# Substitutions at the interface of a nanobody and lactoylglutathione lyase

The target is a bacterial lactoylglutathione lyase.

Target sequence: MKLKFNHIGIACENISEVIVFLESTFNIVSKSKIIYHENHGVDACLLTNDDGTNIELVSGKNIESFVKKKQFLYHSCWEVNNIETAIKNFCDNDAVLISEPKESLLFNNRKVAFLYTSVGILELLESE

Starting nanobody (VHH), numbered sequentially along the chain: EVQLVESGGGLVQAGGSLRLSCVASGITIDDLWTAWYRQPPGNERDWVATINGDVTTYADSVKGRFTVSRDNAKNTLYLQMNSLEPEDTATYYCWDMSYAIWGQGTLVTVSS

All structures and binding outcomes here are computed predictions, with designs judged by a model's score for the interface.

## CDR3 and CDR2 at the target's strands and Asn62 loop

The first variant, W95M, is inferior by the score to the starting design. Trp95 in CDR3 lies against Val96, Ile98 and Tyr116 on the target's strands, and with methionine there the model cannot place the nanobody with confidence. The broad indole ring probably supplies hydrophobic coverage that this version of the binder needs. The starting design remains the template, meaning the best design so far, from which each new variant is made.

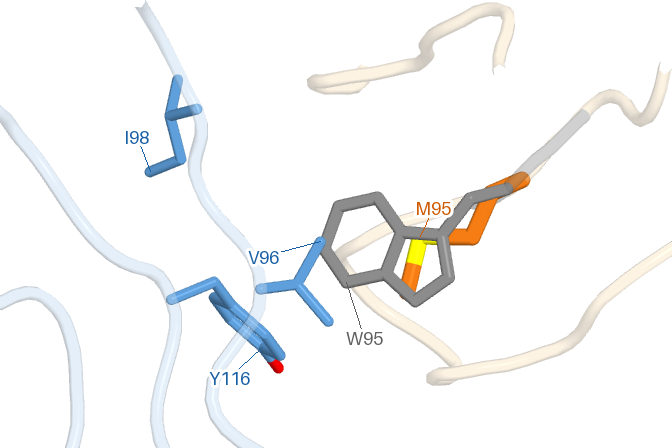
W95M beside target Val96, Ile98 and Tyr116, with the old side chain in gray, the new one in orange and target residues in blue. These views use one predicted model apiece and draw its polar contacts as dashes; the discussion ignores those that don't recur across predictions.

T34N+N52D+A100P also scores as inferior. In the template, Thr34 in CDR1 has no stable contact, Asn52 in CDR2 touches target Asn62 and hydrogen-bonds to its side chain and backbone, and Ala100 in CDR3 rests on target Tyr116. The variant has no reliable predicted complex, and the loss cannot be assigned to any one substitution.

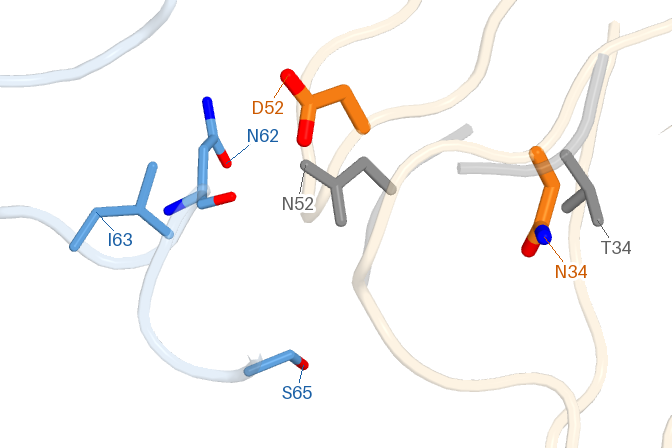
N52D and T34N near target Asn62, Ile63 and Ser65.

The score likewise rates N52K inferior to the template. A long, positively charged side chain replaces the small amide that hydrogen-bonds to target Asn62, and the binder's placement becomes uncertain. Lysine may give up those bonds without offering a shape that fits this target loop.

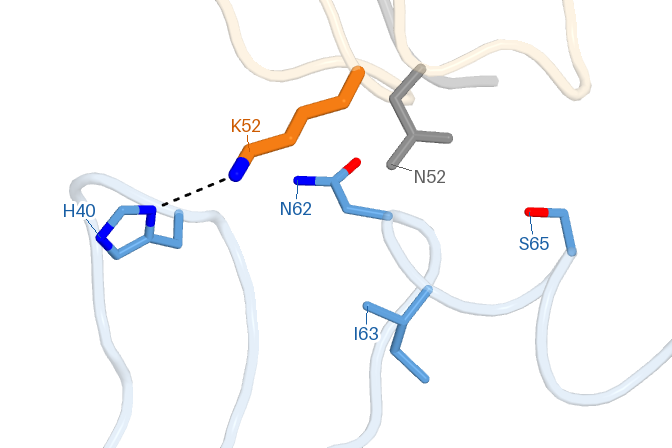
N52K with target His40, Asn62, Ile63 and Ser65.

S98D is superior by the score and becomes the template. Ser98 in CDR3 has no consistent partner, whereas Asp98 forms a salt bridge with Lys69 on a target helix. Elsewhere, binder Asp30 gives up its own bridge to that lysine, binder Leu32 leaves target Phe66, and binder Thr50 loses a hydrogen bond to the backbone of target Ile98. A net gain despite these losses suggests that position 98 is the better place from which to pair with the lysine.

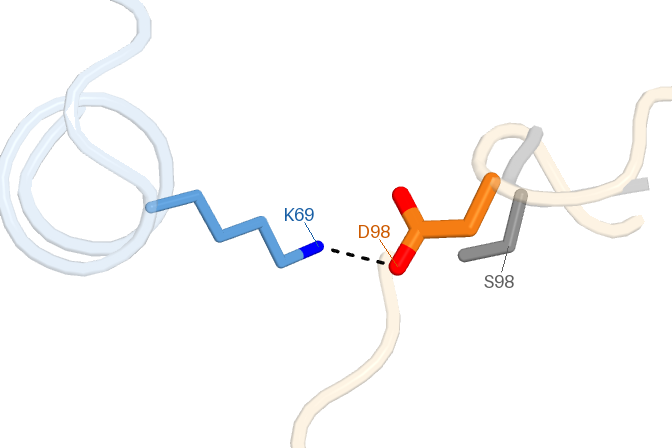
S98D and target Lys69.

Built on that design, N52P+T56S+W95M proves superior, and all three substitutions are carried forward. In CDR2, Pro52 rests against target Asn62 in place of the asparagine's hydrogen bond to its backbone, while position 56 makes no lasting contact before or after. Met95 keeps only target Tyr116 among the tryptophan's partners. Binder Trp33 gains a hydrogen bond to the backbone of target Asn62, framework Trp47 gains contact with target Leu97 and Ile98, and binder Val55 leaves target Lys61.

W95M is inferior alone in the starting design, so a substitution that fails in one setting can still belong to an improved variant. Proline may hold CDR2 in a more suitable shape, but no variant isolates its contribution.

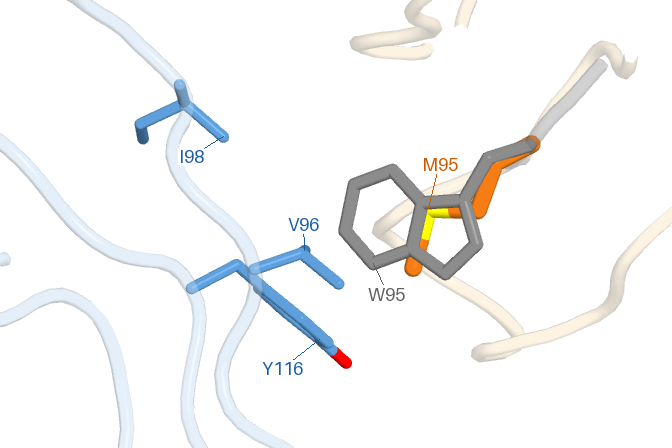
W95M, one of the variant's three substitutions, with target Val96, Ile98 and Tyr116.

## The CDR2 turn

G53L is far inferior by the score. Gly53 only grazes target Lys61 and Asn62, while leucine settles against Lys61. Binder Trp33 gains contact with target Asn62, but binder Val55 loses target His40. Glycine can adopt backbone angles that are costly for other residues, so the turn may need it more than it needs added contact.

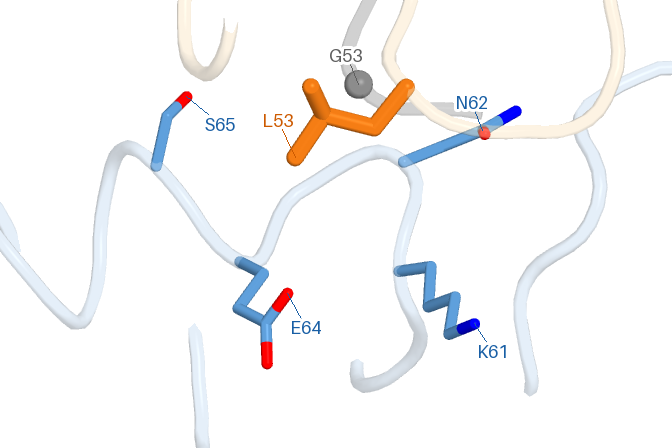
G53L with target Lys61, Asn62, Glu64 and Ser65.

With P52S+S56Y+A100V, the result is again inferior by a wide margin. The variant removes the proline lying on target Asn62, puts a large ring at the previously unengaged position 56, and enlarges the alanine facing target Tyr116. No dependable complex emerges. A looser CDR2 and crowding at binder position 100 are both plausible causes, and they cannot be separated here.

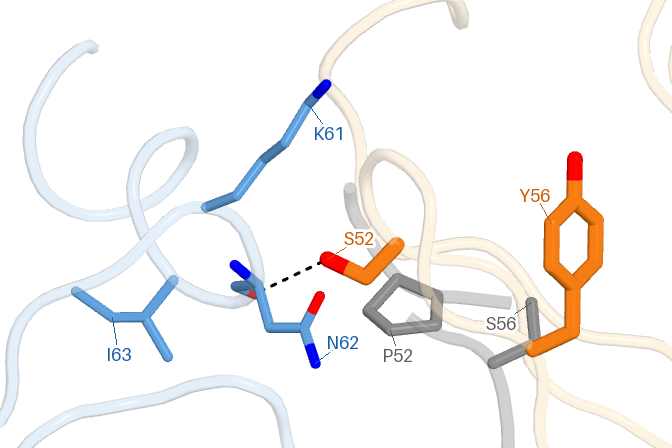
P52S and S56Y near target Lys61, Asn62 and Ile63.

D54L comes out inferior to the template. Asp54 lies against target Lys61 and uses its own backbone to hydrogen-bond to target Asn62. Leu54 instead meets target Ile98 and Phe114 in a different binding arrangement. Binder Val55 moves from target Gly41 and Asn62 to Ser99, Lys102 and Phe114, and binder Trp33 loses its bond to the Asn62 backbone. The leucine seems to draw CDR2 toward a more hydrophobic surface, where the new contacts do not repay those lost.

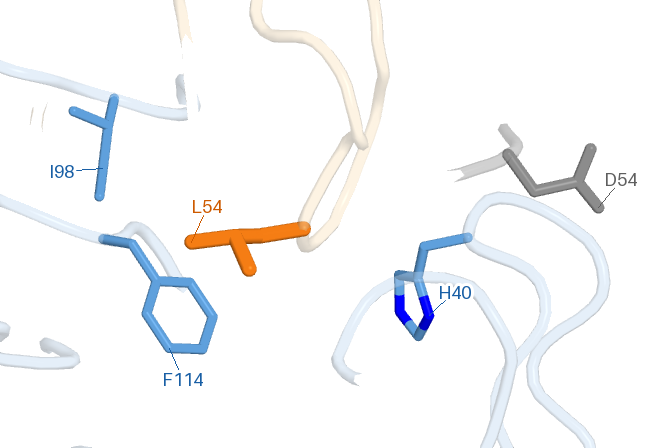
D54L with target His40, Ile98 and Phe114, the old binder superimposed on the new pose.

## CDR3 against target Tyr116 and Ile98

By the score, A100F is far inferior. Both alanine and phenylalanine touch target Tyr116, but with the larger ring present, binder Met95 loses that tyrosine and binder Val55 loses target His40. Pairing aromatic rings is often favorable, yet here the phenylalanine appears to displace a neighbor from a surface that is already covered.

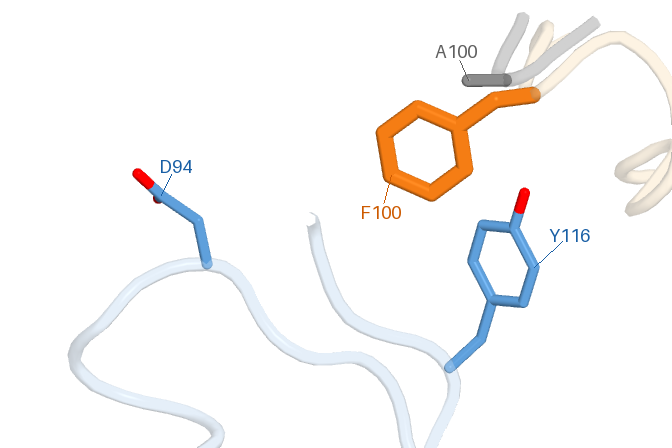
A100F beside target Asp94 and Tyr116.

The variant Y58I+M97F+D98T scores as inferior. Ile58 in CDR2 loses the tyrosine's faint contact with target Glu100. Phe97 still covers target Ile98 and Tyr116, but lacks the hydrogen bond from the Met97 backbone to Tyr116. Thr98 touches target Lys69 without the charge needed for a salt bridge. Binder Trp47 gains a hydrogen bond to the backbone of target Ile98, while binder Ala100 comes away from target Tyr116. The lost charge pair is a reasonable suspect given the S98D result, though the other substitutions may share the cost.

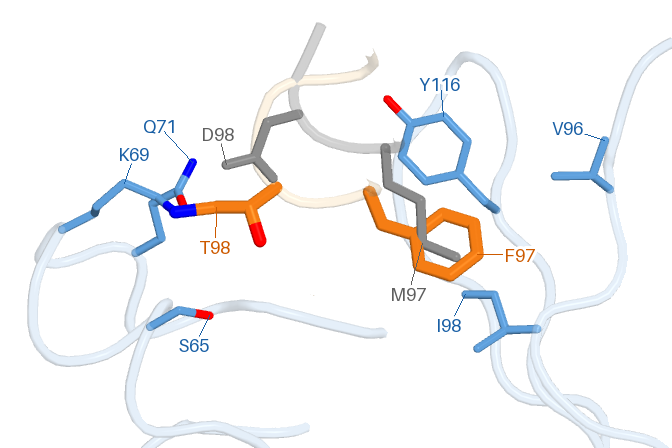
M97F and D98T among target Ser65, Lys69, Gln71, Val96, Ile98 and Tyr116.

M97I on its own is inferior to the template. Isoleucine keeps the contacts with target Ile98 and Tyr116, and binder Trp33 gains one with target Asn62, but the backbone hydrogen bond from position 97 to target Tyr116 disappears. Isoleucine branches close to the backbone and may fit this site less easily than the flexible, unbranched methionine.

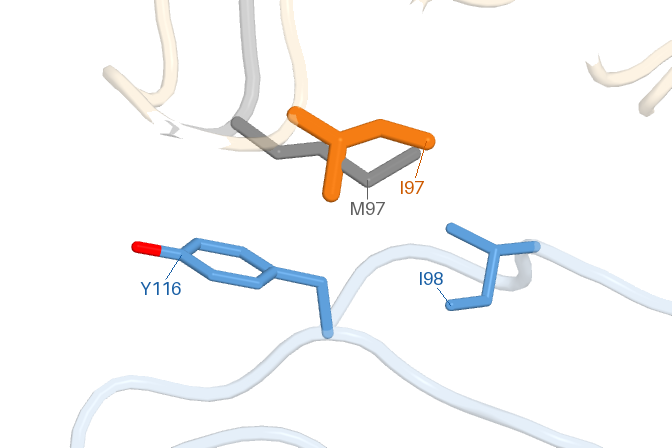
M97I against target Ile98 and Tyr116.

## CDR1 along the target helix

L32W+D54Y+M97I is inferior by a large margin. Trp32 in CDR1 makes fuller contact with target Lys69 than leucine does, Tyr54 preserves the aspartate's contacts with target Lys61 and Asn62, and Ile97 again lacks the backbone bond to target Tyr116. New hydrogen bonds join binder Trp47 to the backbone of target Ile98, and the backbone of binder Tyr58 to target Lys102. M97I probably contributes, but the contacts do not explain the size of the drop.

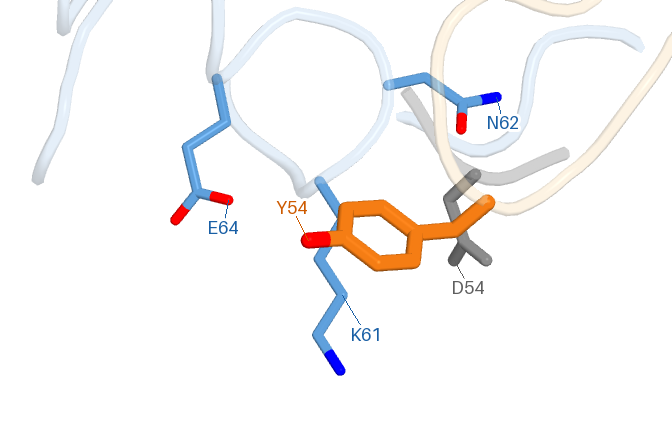
D54Y with target Lys61, Asn62 and Glu64.

The score marks W33L as far inferior. Trp33 does two jobs in the template: it hydrogen-bonds to the backbone of target Asn62 and lies against the hydrophobic target residues Phe66 and Ile121. Leucine is smaller and has no side-chain hydrogen-bond donor, and the model finds no convincing placement for the variant. Hydrophobic character alone appears insufficient at this position.

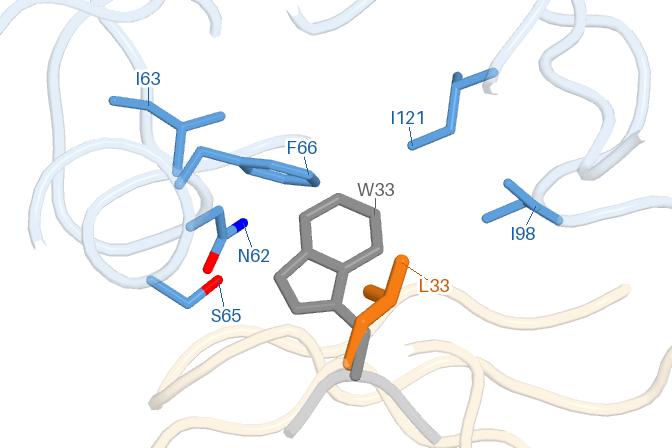
W33L among target Asn62, Ile63, Ser65, Phe66, Ile98 and Ile121.

W33Y+V55S+A100W is far inferior as well. Besides replacing Trp33, it removes the valine side chain that sits on target His40 and Gly41 and puts a bulky ring where alanine meets target Tyr116. The predicted complex is too uncertain to read new contacts from. The outcome agrees with W33L and A100F, but does not show whether tyrosine alone could serve at position 33.

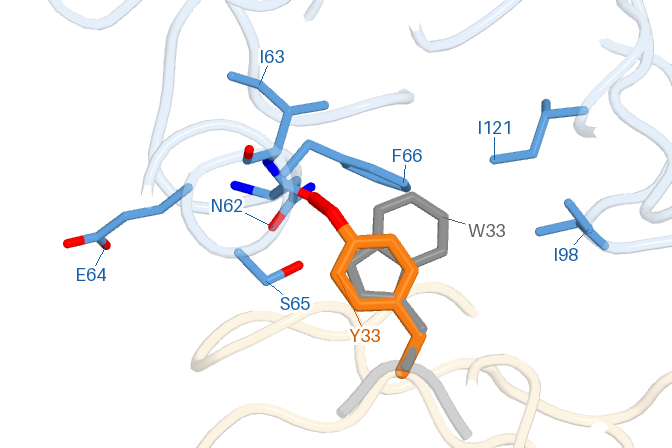
W33Y with target Asn62 through Phe66, Ile98 and Ile121.

L32V is superior by the score and joins the template. Leucine and valine both only brush target Lys69, and no contact changes elsewhere, so the contacts leave the gain unexplained. The shorter side chain may suit the conformation of CDR1 next to Trp33, although that is conjecture.

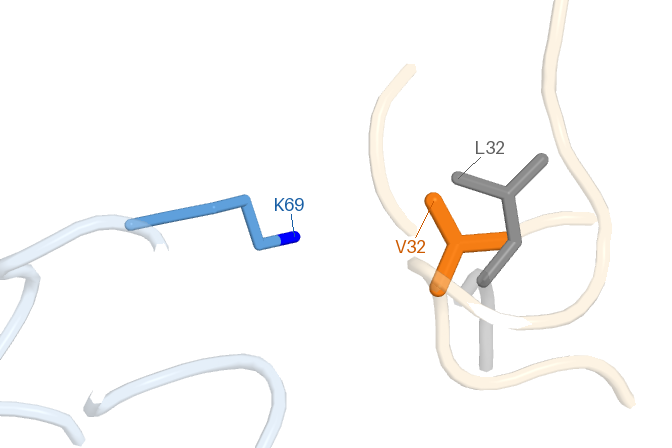
L32V near target Lys69.

## The Asn62 loop and the Tyr116 strand

Against this template, P52V+D54P+Y58V scores as far inferior. The substitutions replace Pro52 on target Asn62, Asp54 on target Lys61 and Asn62, and Tyr58 at the edge of target Glu100. The model no longer settles on a binding arrangement. Removing one proline and adding another could reshape the CDR2 turn, but the individual effects are unknown.

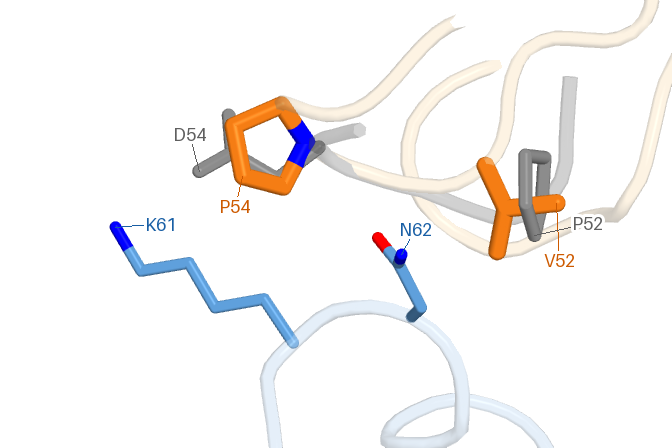
D54P and P52V beside target Lys61 and Asn62.

M97Y is far inferior to the template by the score. Tyrosine retains the contacts with target Ile98 and Tyr116, including the backbone hydrogen bond. Binder Trp47 even gains a bond to the backbone of target Ile98, and binder Met95 reaches target Val96. These contacts do not account for the result, and they show that keeping the Tyr116 bond is not enough. Together with the isoleucine and phenylalanine variants, this suggests that the site prefers methionine's slim, adaptable shape.

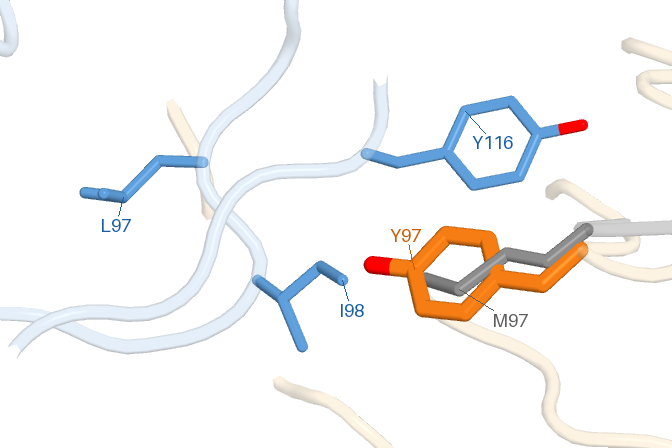
M97Y with target Leu97, Ile98 and Tyr116.

## The whole interface

The best design is L32V+N52P+T56S+W95M+S98D. It is far superior to the starting nanobody by the score, and its interface is predicted with confidence.

Final sequence: EVQLVESGGGLVQAGGSLRLSCVASGITIDDVWTAWYRQPPGNERDWVATIPGDVSTYADSVKGRFTVSRDNAKNTLYLQMNSLEPEDTATYYCMDMDYAIWGQGTLVTVSS

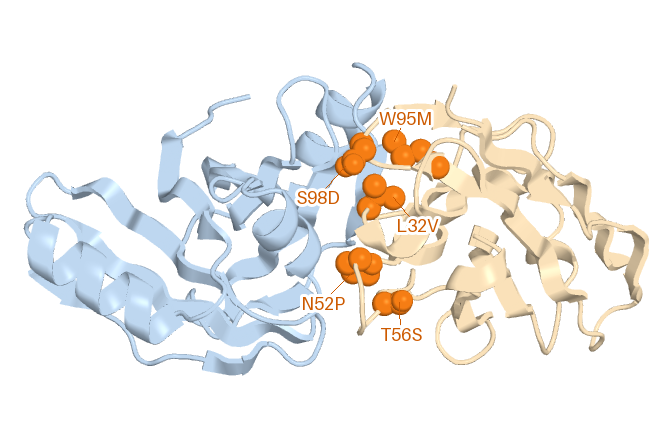
The final complex, with the target in pale blue, the binder in pale orange and side chains that differ from the start as orange spheres.

The predictions favor a binder that covers the target's hydrophobic strand residues Val96, Ile98, Tyr116 and Ile121 without crowding them. In CDR3, that means flexible methionine at 97 and small alanine at 100, with methionine at 95 supported only alongside the other retained substitutions. Framework Tyr37, Trp47 and Trp102 extend the coverage, binder Thr50 hydrogen-bonds to the backbone of target Ile98, and binder Asp60 pairs with target Lys102, although no variant tests these positions.

At the target's helix and the adjoining loop, the predictions favor tryptophan at binder position 33, which combines a hydrogen bond with hydrophobic contact, valine beside it at 32, and aspartate at 98 opposite target Lys69. The preferred CDR2 turn consists of Pro52, Gly53, Asp54 and Val55, lying against target Lys61, Asn62, His40 and Gly41.

They disfavor leucine at binder positions 33, 53 or 54, lysine at 52, a branched or aromatic residue at 97, and a large ring at 100. Several inferior variants gain contacts, so predicted binding to this target appears to depend more on preserving the fit of the loops than on adding bulk.